The target was a tetratricopeptide repeat protein from Rothia.

Target sequence: MTEPNKPLEQMTAQERLDLGISYLGESRFDKAIGALSSIRREEADPETYAQAQLNLGAAYYAQSELDQSIEALSSIRREEADPETYADAQFNLGAAYAKSGKREQS

Starting nanobody, numbered sequentially along its chain: EVQLVESGGGLVRAGGSLRLSCAASLRTSSDTTIIVGWFRQDPGKEREFVAAIILDSGSTSYPDSVKGRFTISKDNARNAVYLQMNNLKPEDTAVYYCAVKVFDERGGPLKAYWGQGTQVTVSS

Backbone model:
């Protein structure tokens, strides 16, 4: 079980991302959302932010918070993300739309 | 462990049809959700989402670029997922990839598994 040794505000963006991913692996979705949502676009390098939004979308998806999942995944800009991260985001976005019954915008 | 085998690509004239197949070998528990997707990629461009299906519910999703022309479906007897592509256009020319994401409701997001791709070429 993941137990951080310091509060979030003392962590780097990468440390918060790693923590959020660890929480996701343990199905601790509320904690994952807390860590991942604390990462701001202007305070992280673009790929770290993209991965934060990718995993945040996954956490919301797991809780059936599909509108919030779609919002997080849709915020990932192609120019900010590594190609693999962006492809994963598009896959997860398609899954969220399929589950919600909504259509992806063209 | 997941193995993905794509087939059904080829050369077709504009206006024609193709059906792609994705056969997946999956080992999952009853607590998992399996999502199958199709993506396509032109050389030098990033992969584009084409279709997704949640195997459990059969729910599907498509971008507007293929809406009404492409249909993703499943065949539980063959453990296969299909992409029926109708009214094909030259801009549909790409390598098409099958992808699988396994979501364990007790675990976090799972790694996507990608096939090797199958070429679809649409001539005018």
């Amino acid at each position: 079980m993941t137990e951080p040794n310091k509060p979030l505000e003392q962590m780097t963006a990468q440390e918060r991302l790693d923590l959020g991913i660890s929480y996701l692996g343990e199905s601790r979705f509320d904690k994952a959302i807390g860590a991942l949502s604390s990462i701001r676009r202007e305070e992280a390098d673009p790929e770290t932010y993209a991965q934060a939004q990718l995993n945040l979308g996954a956490a919301y998806y797991a809780q059936s918070e599909l509108d919030q999942s779609i919002e997080a995944l849709s915020s990932i800009r192609r120019e900010e993300a590594d190609p693999e991260t962006y492809a994963d985001a598009q896959f997860n976005l398609g899954a969220a739309y399929a589950k919600s019954g909504k259509r992806e915008q063209s | 462990e997941v193995q993905l085998v794509e087939s059904g690509g080829g050369l077709v004239r504009a206006g024609g049809s193709l059906r792609l197949s994705c056969a997946a070998s999956l080992r999952t528990s009853s607590d998992t959700t399996i999502i199958v997707g199709w993506f396509r990629q032109d050389p030098g461009k990033e992969r584009e989402f084409v279709a997704a299906i949640i195997l459990d519910s059969g729910s599907t999703s498509y971008p507007d670029s293929v809406k009404g022309r492409f249909t993703i479906s499943k065949d539980n007897a063959r453990n296969a997922v299909y992409l029926q592509m109708n009214n094909l256009k030259p801009e549909d020319t790409a390598v098409y990839y099958c992808a699988v994401k396994v979501f364990d409701e007790r675990g976090g997001p799972l790694k996507a598994y990608w096939g090797q791709g199958t070429q679809v070429t649409v001539s005018s």

Nothing here was measured: every structure and every effect on binding is a prediction.

With proline in place of the binder's Ala112, in CDR3, predicted affinity was similar to that of the starting design, which remained the running best. The alanine had rested against the target's Phe91. The mutant could not be placed with confidence, so what proline did there is unclear.

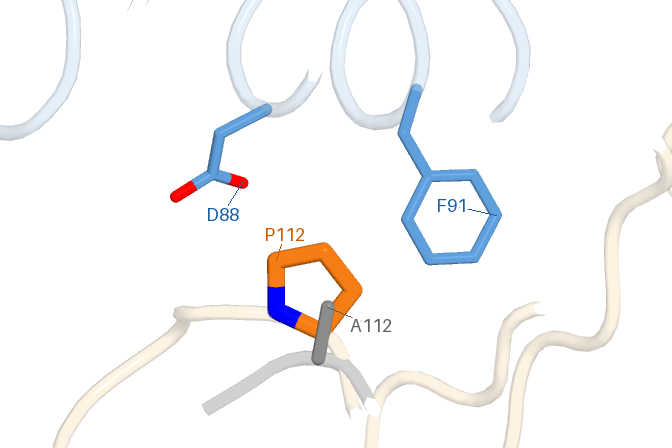
Proline in place of Ala112 near the target's Asp88 and Phe91, with the old side chain gray, the new one orange and target residues blue. In every panel, a dashed line is a polar contact in that particular model; the discussion ignores those that don't recur across predictions.

The predicted consequence of methionine in place of Lys101, in CDR3, was weakened binding. The lysine had lain against the target's Phe91 and Asn92 and hydrogen-bonded to the latter. No reliable pose emerged, but methionine keeps the length while lacking the amine, which suggests that the polar tip mattered.

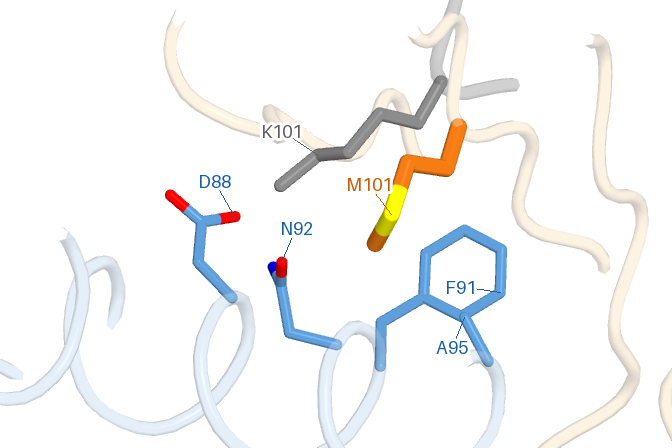
Methionine in place of Lys101, with the target's Asp88, Phe91, Asn92 and Ala95.

The computed verdict on arginine in place of Lys101 was reduced binding. The pose was again uncertain. Since arginine retains the positive charge, the site beside the target's Phe91 and Asn92 probably also depended on lysine's slimmer shape.

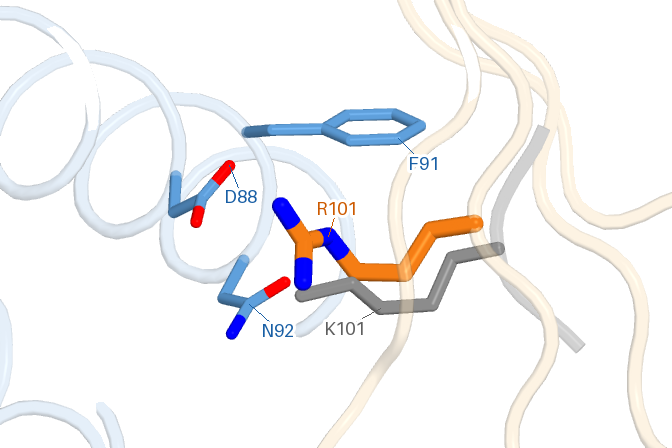
Arginine in place of Lys101, with the target's Asp88, Phe91 and Asn92.

A mutant with methionine in place of Ser61 (CDR2), threonine in place of Arg106 and valine in place of Gly108 (both CDR3) had lower predicted affinity than the running best. Ser61 had hydrogen-bonded to the backbone of the target's Gly94, a bond methionine's side chain cannot make. Arg106 had bonded through its backbone to the target's Ser27, and Gly108 had grazed the target's Leu24, Gly25 and Phe29. Without a dependable pose, no single substitution could be blamed.

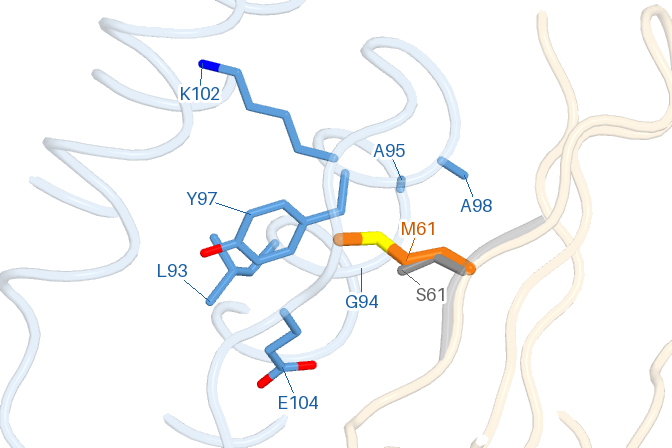
Methionine in place of Ser61, laid onto the earlier pose, near the target's Gly94, Tyr97 and Ala98.

Alanine in place of Gly37, in CDR1, preserved binding in the model. Glycine had hardly reached the target's Phe91, whereas the added methyl group packed against it. The extra contact brought no clear benefit and was not carried forward.

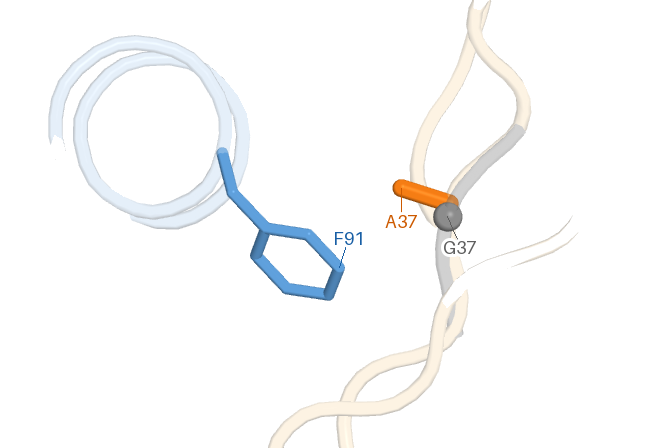
Alanine in place of Gly37, with the target's Phe91.

The verdict on glutamate in place of Thr33 and methionine in place of Val36 (both CDR1), together with leucine in place of Pro109 (CDR3), was greatly improved predicted binding. Thr33 had made no steady contact, but Glu33 packed against and hydrogen-bonded to the target's Tyr61 and formed a salt bridge with the target's Lys99. Met36, like the valine, only brushed the target's Phe91. Leu109 lost proline's faint touch on the target's Ala58, and the binder's Ser61 lost its hydrogen bond. Glutamate's new partners offer the likeliest explanation, although it was never tested alone. This mutant became the running best.

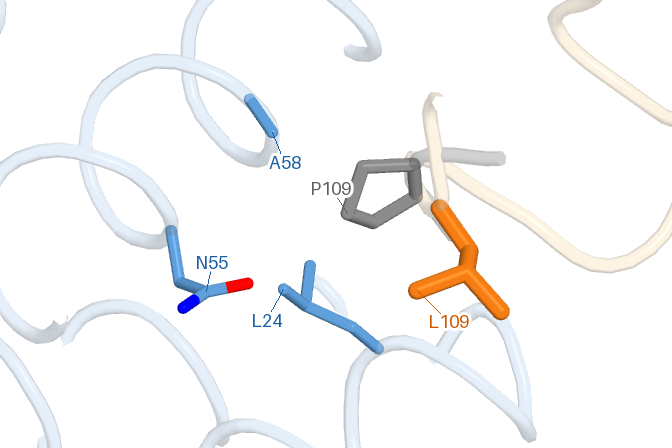
Leucine in place of Pro109, with the target's Leu24, Asn55 and Ala58.

With proline in place of Ile54 (CDR2), leucine in place of Phe103 and isoleucine in place of Leu110 (both CDR3), predicted affinity was far lower. Ile54 had covered the target's Ala98 and Lys99, while proline reached only Ala98. Leu103 kept phenylalanine's contact with the target's Ala62, and both it and Ile110 met the target's Tyr61. The binder's Trp114 came away from the target's Ala87. Lost packing or proline's backbone constraint may have outweighed the new contacts.

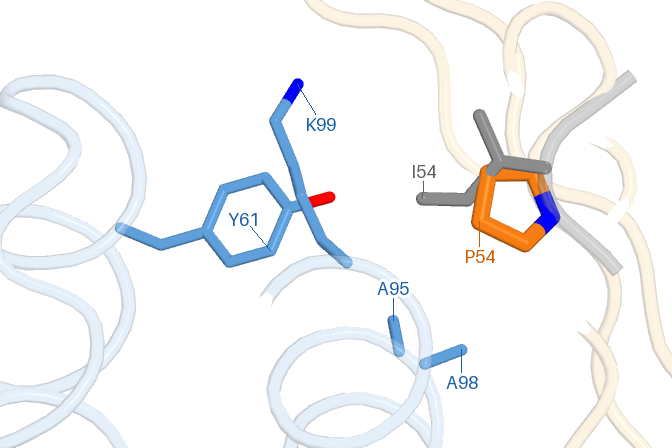
Proline in place of Ile54, with the target's Tyr61, Ala95, Ala98 and Lys99.

Leucine in place of Ala112 strengthened predicted binding. The longer side chain kept the contact with the target's Phe91 and extended to the target's Asp88, plausibly filling space that alanine had left open. The binder's Ser61 also recovered its hydrogen bond to the target's Gly94. Leu112 joined the running best.

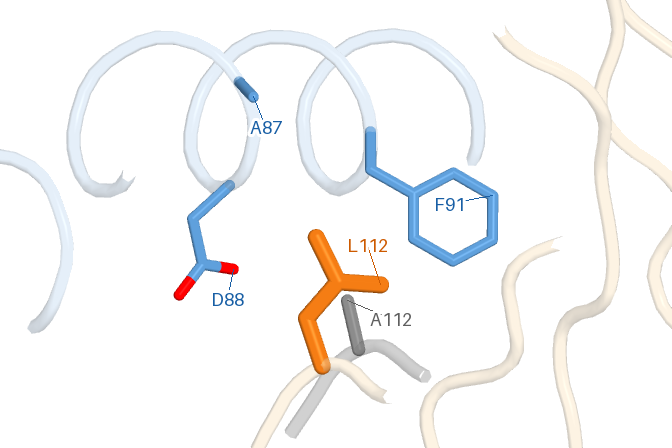
Leucine in place of Ala112, with the target's Ala87, Asp88 and Phe91.

The computed verdict on arginine in place of Glu33, tyrosine in place of Ile35 (CDR1) and leucine in place of Gly108 was sharply reduced binding. No trustworthy pose was found. Arginine put a positive charge where glutamate had paired with the target's Lys99, and tyrosine added bulk where isoleucine had fitted against the target's Phe91 and Ala95. Gly108 had shared a backbone hydrogen bond with the target's Leu24. Repulsion and crowding are both plausible, but were not separated.

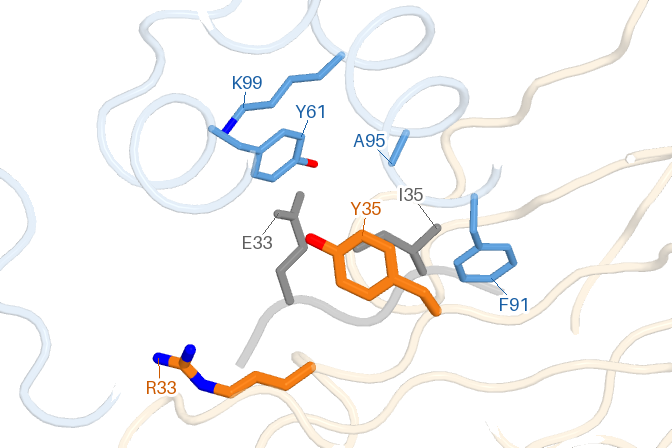
Tyrosine in place of Ile35 and arginine in place of Glu33, with the target's Tyr61, Phe91, Ala95 and Lys99.

A mutant with leucine in place of Ile54, methionine in place of Phe103 and isoleucine in place of Leu112 had predicted affinity similar to the running best. On the target, Leu54 retained Ala98 and Lys99 and added Ala95, Met103 lay on Tyr61 as phenylalanine had, and Ile112 kept Asp88 and Phe91. These sites appeared to accept other sizeable hydrophobic side chains, but none of the substitutions was kept.

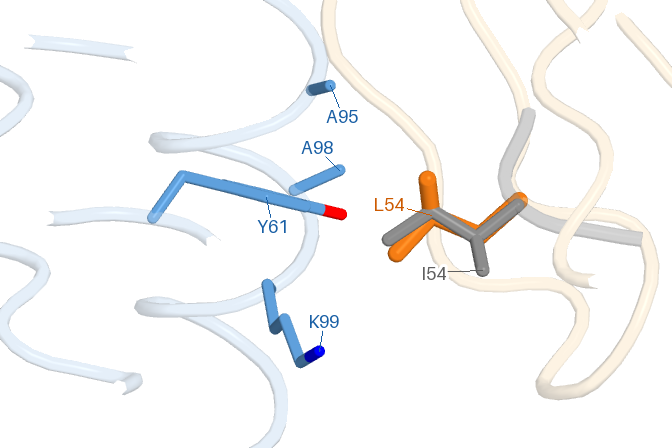
Leucine in place of Ile54, with the target's Tyr61, Ala95, Ala98 and Lys99.

The modelled consequence of alanine in place of Gly108 was preserved binding. The backbone hydrogen bond to the target's Leu24 gave way to a glancing contact, so that bond seemed dispensable. The running best kept its glycine.

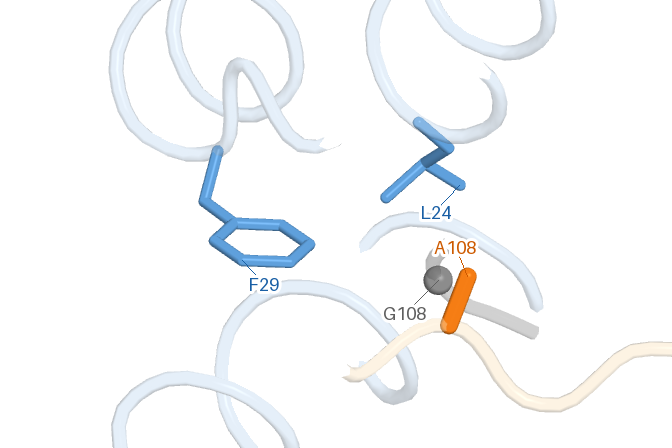
Alanine in place of Gly108, with the target's Leu24 and Phe29.

The verdict on threonine in place of Ile54 was greatly reduced predicted binding. Threonine scarcely reached the target's Ala98 and no longer packed on the target's Lys99, and the binder's Ser61 lost its hydrogen bond. Threonine is branched like isoleucine but shorter and polar. Together with the proline and leucine mutants, this suggested a need for enough hydrocarbon to span both target residues.

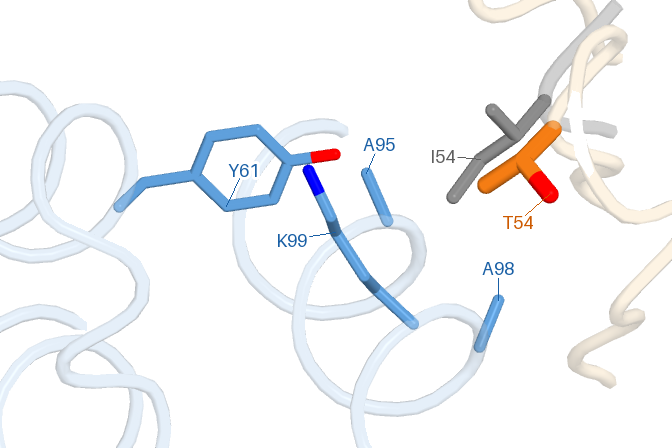
Threonine in place of Ile54, with the target's Tyr61, Ala95, Ala98 and Lys99.

With isoleucine in place of Gly37, predicted affinity fell far below the running best. Isoleucine pressed on the target's Phe91 and Gly94, and the surrounding contacts shifted. The binder's Ile35, Ser61 and Lys67 gained the target's Tyr61, Tyr97 and Arg103, respectively. Meanwhile, the binder's Phe39 and Ser59 left the target's Ala87 and Ala98, and Ser61 lost its hydrogen bond. A space that had accepted alanine was probably too tight for isoleucine, forcing the nanobody to sit differently.

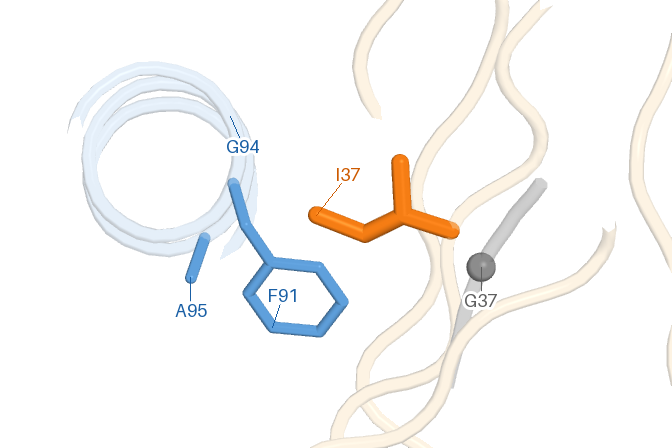
Isoleucine in place of Gly37, with the target's Phe91, Gly94 and Ala95.

Alanine in place of Gly107, in CDR3, left predicted binding about where it was. Glycine's backbone hydrogen bond to the target's Ser27 disappeared, leaving light touches on the target's Leu24 and Gly25. That bond apparently contributed little, and the running best stood.

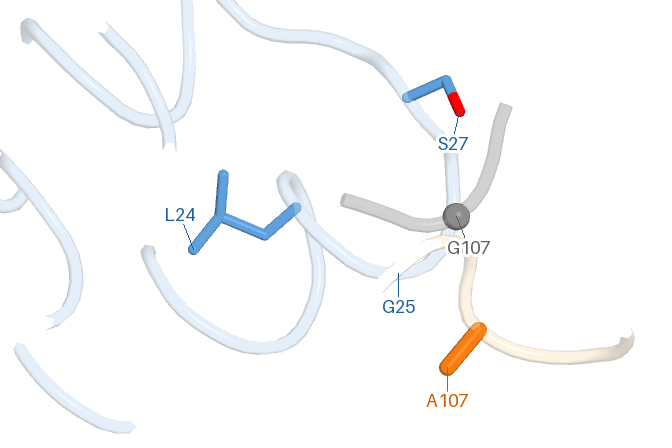
Alanine in place of Gly107, with the target's Leu24, Gly25 and Ser27.

The computed verdict on aspartate in place of Gly37, threonine in place of Ser59 (CDR2) and phenylalanine in place of Gly108 was much reduced binding. The mutant had no credible pose. Ser59 had rested on the target's Ala98, and Gly108 had bonded to the target's Leu24. Burying a charge in the tight space beside the target's Phe91 makes aspartate a suspect, though either other substitution could have contributed.

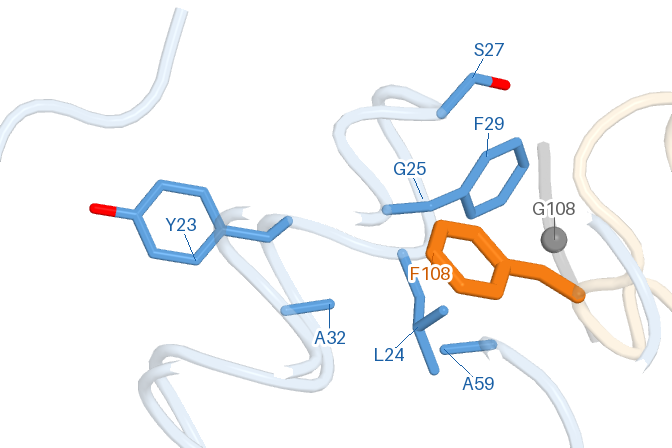
Phenylalanine in place of Gly108, laid onto the earlier pose, near the target's Tyr23, Leu24, Gly25 and Phe29.

A mutant with threonine in place of Val100 (CDR3), leucine in place of Gly108 and isoleucine in place of Leu112 had similar predicted affinity and was not carried forward. Thr100 skimmed the target's Phe91 as valine had, and Leu108 traded the backbone bond to the target's Leu24 for a slight touch. Ile112 held the target's Asp88 and Phe91 and added Ala87. The tolerance of Leu108 here suggests that Arg33 or Tyr35 drove the earlier loss.

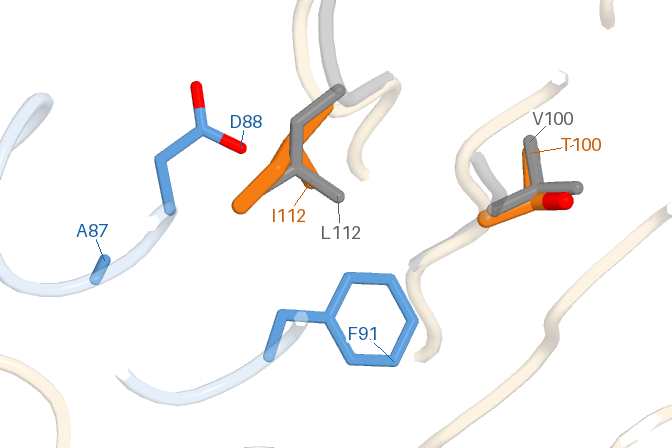
Isoleucine in place of Leu112 and threonine in place of Val100, with the target's Ala87, Asp88 and Phe91.

The predicted consequence of lysine in place of Ser61 was greatly weakened binding. Serine had hydrogen-bonded to the backbone of the target's Gly94 and packed on Gly94 and Ala98. Lysine touched the target's Gly94 and Tyr97 without that bond, and the binder's Phe49 lost contact with Gly94. A helix face at glycine allows a close approach, which a long side chain probably obstructed.

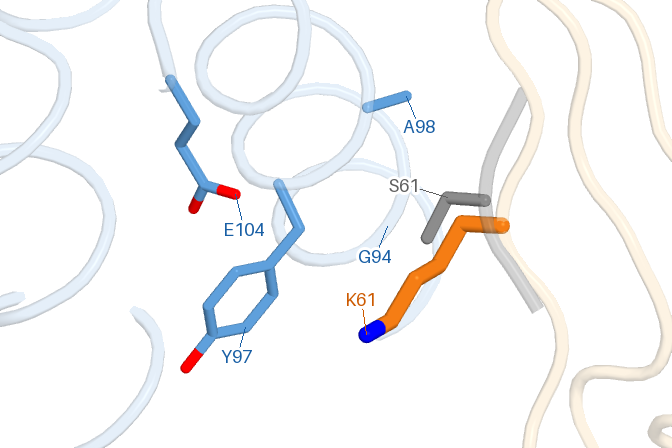
Lysine in place of Ser61, with the target's Gly94, Tyr97, Ala98 and Glu104.

The modelled verdict on valine in place of Glu33, proline in place of Ser61 and aspartate in place of Gly108 was severely reduced binding. The pose was unreliable. Valine could not reproduce glutamate's bonds to the target's Tyr61 and Lys99, proline lacked serine's hydroxyl for the target's Gly94, and aspartate introduced charge where glycine had met the target's Leu24. Their separate costs are unknown.

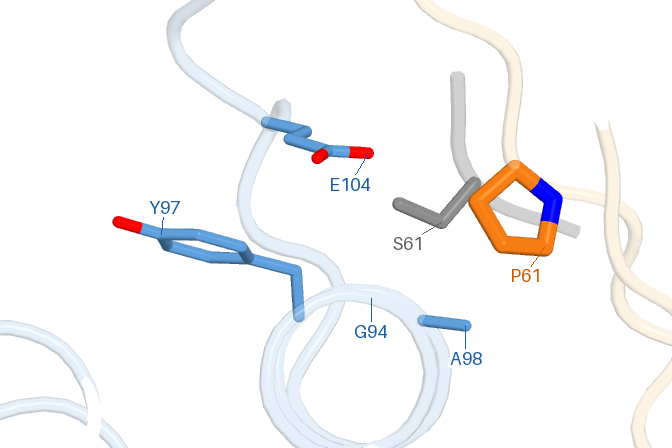
Proline in place of Ser61, with the target's Gly94, Tyr97, Ala98 and Glu104.

With threonine in place of Gly107, predicted affinity was higher, and the mutant became the running best. Threonine gave up the backbone bond to the target's Ser27 and only grazed the target's Gly25, so its own contacts do not explain the gain. The binder's Leu109 newly packed on Gly25, hinting that the branched residue settled the loop in a way alanine had not.

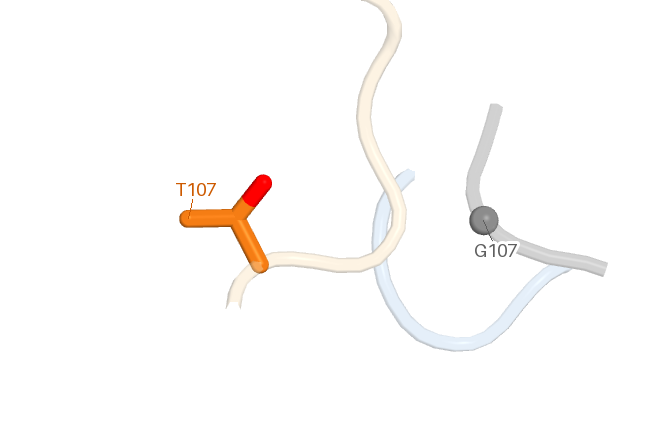
Threonine in place of Gly107, with the old binder laid onto the new pose and no target residue near enough to be drawn.

That mutant was the best overall, carrying Glu33, Met36, Thr107, Leu109 and Leu112. It had a confidently modelled interface and was predicted to bind far better than the starting design.

Final sequence: EVQLVESGGGLVRAGGSLRLSCAASLRTSSDTEIIMGWFRQDPGKEREFVAAIILDSGSTSYPDSVKGRFTISKDNARNAVYLQMNNLKPEDTAVYYCAVKVFDERTGLLKLYWGQGTQVTVSS

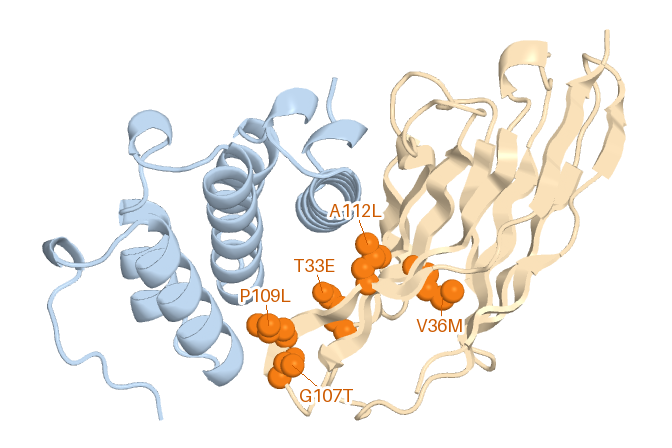
The final complex, with the target pale blue, the binder pale orange and side chains that differ from the start shown as orange spheres.

The predictions favored a close, largely hydrophobic fit around the target's Phe91, supplied by the binder's Ile35, Phe39, Ala52, Ala99, Lys101 and Leu112. Binder position 112 did well with leucine or isoleucine, position 54 needed a similar side chain across the target's Ala98 and Lys99, and position 37 suited glycine or alanine.

The favored polar residues were Glu33 facing the target's Tyr61 and Lys99, a small Ser61 against the target's Gly94, and Lys101 bonding to the target's Asp88 and Asn92. At the margin, the binder's Glu46 paired with the target's Arg78 and its Trp114 bonded to the target's Glu84. Binder positions 107 and 108 were more permissive, with threonine preferred at 107.

The predictions argued against bulk at binder positions 37 and 61, a short polar residue at 54, and methionine or arginine at 101. Replacing Glu33 also looked risky, though that evidence came only from combined substitutions.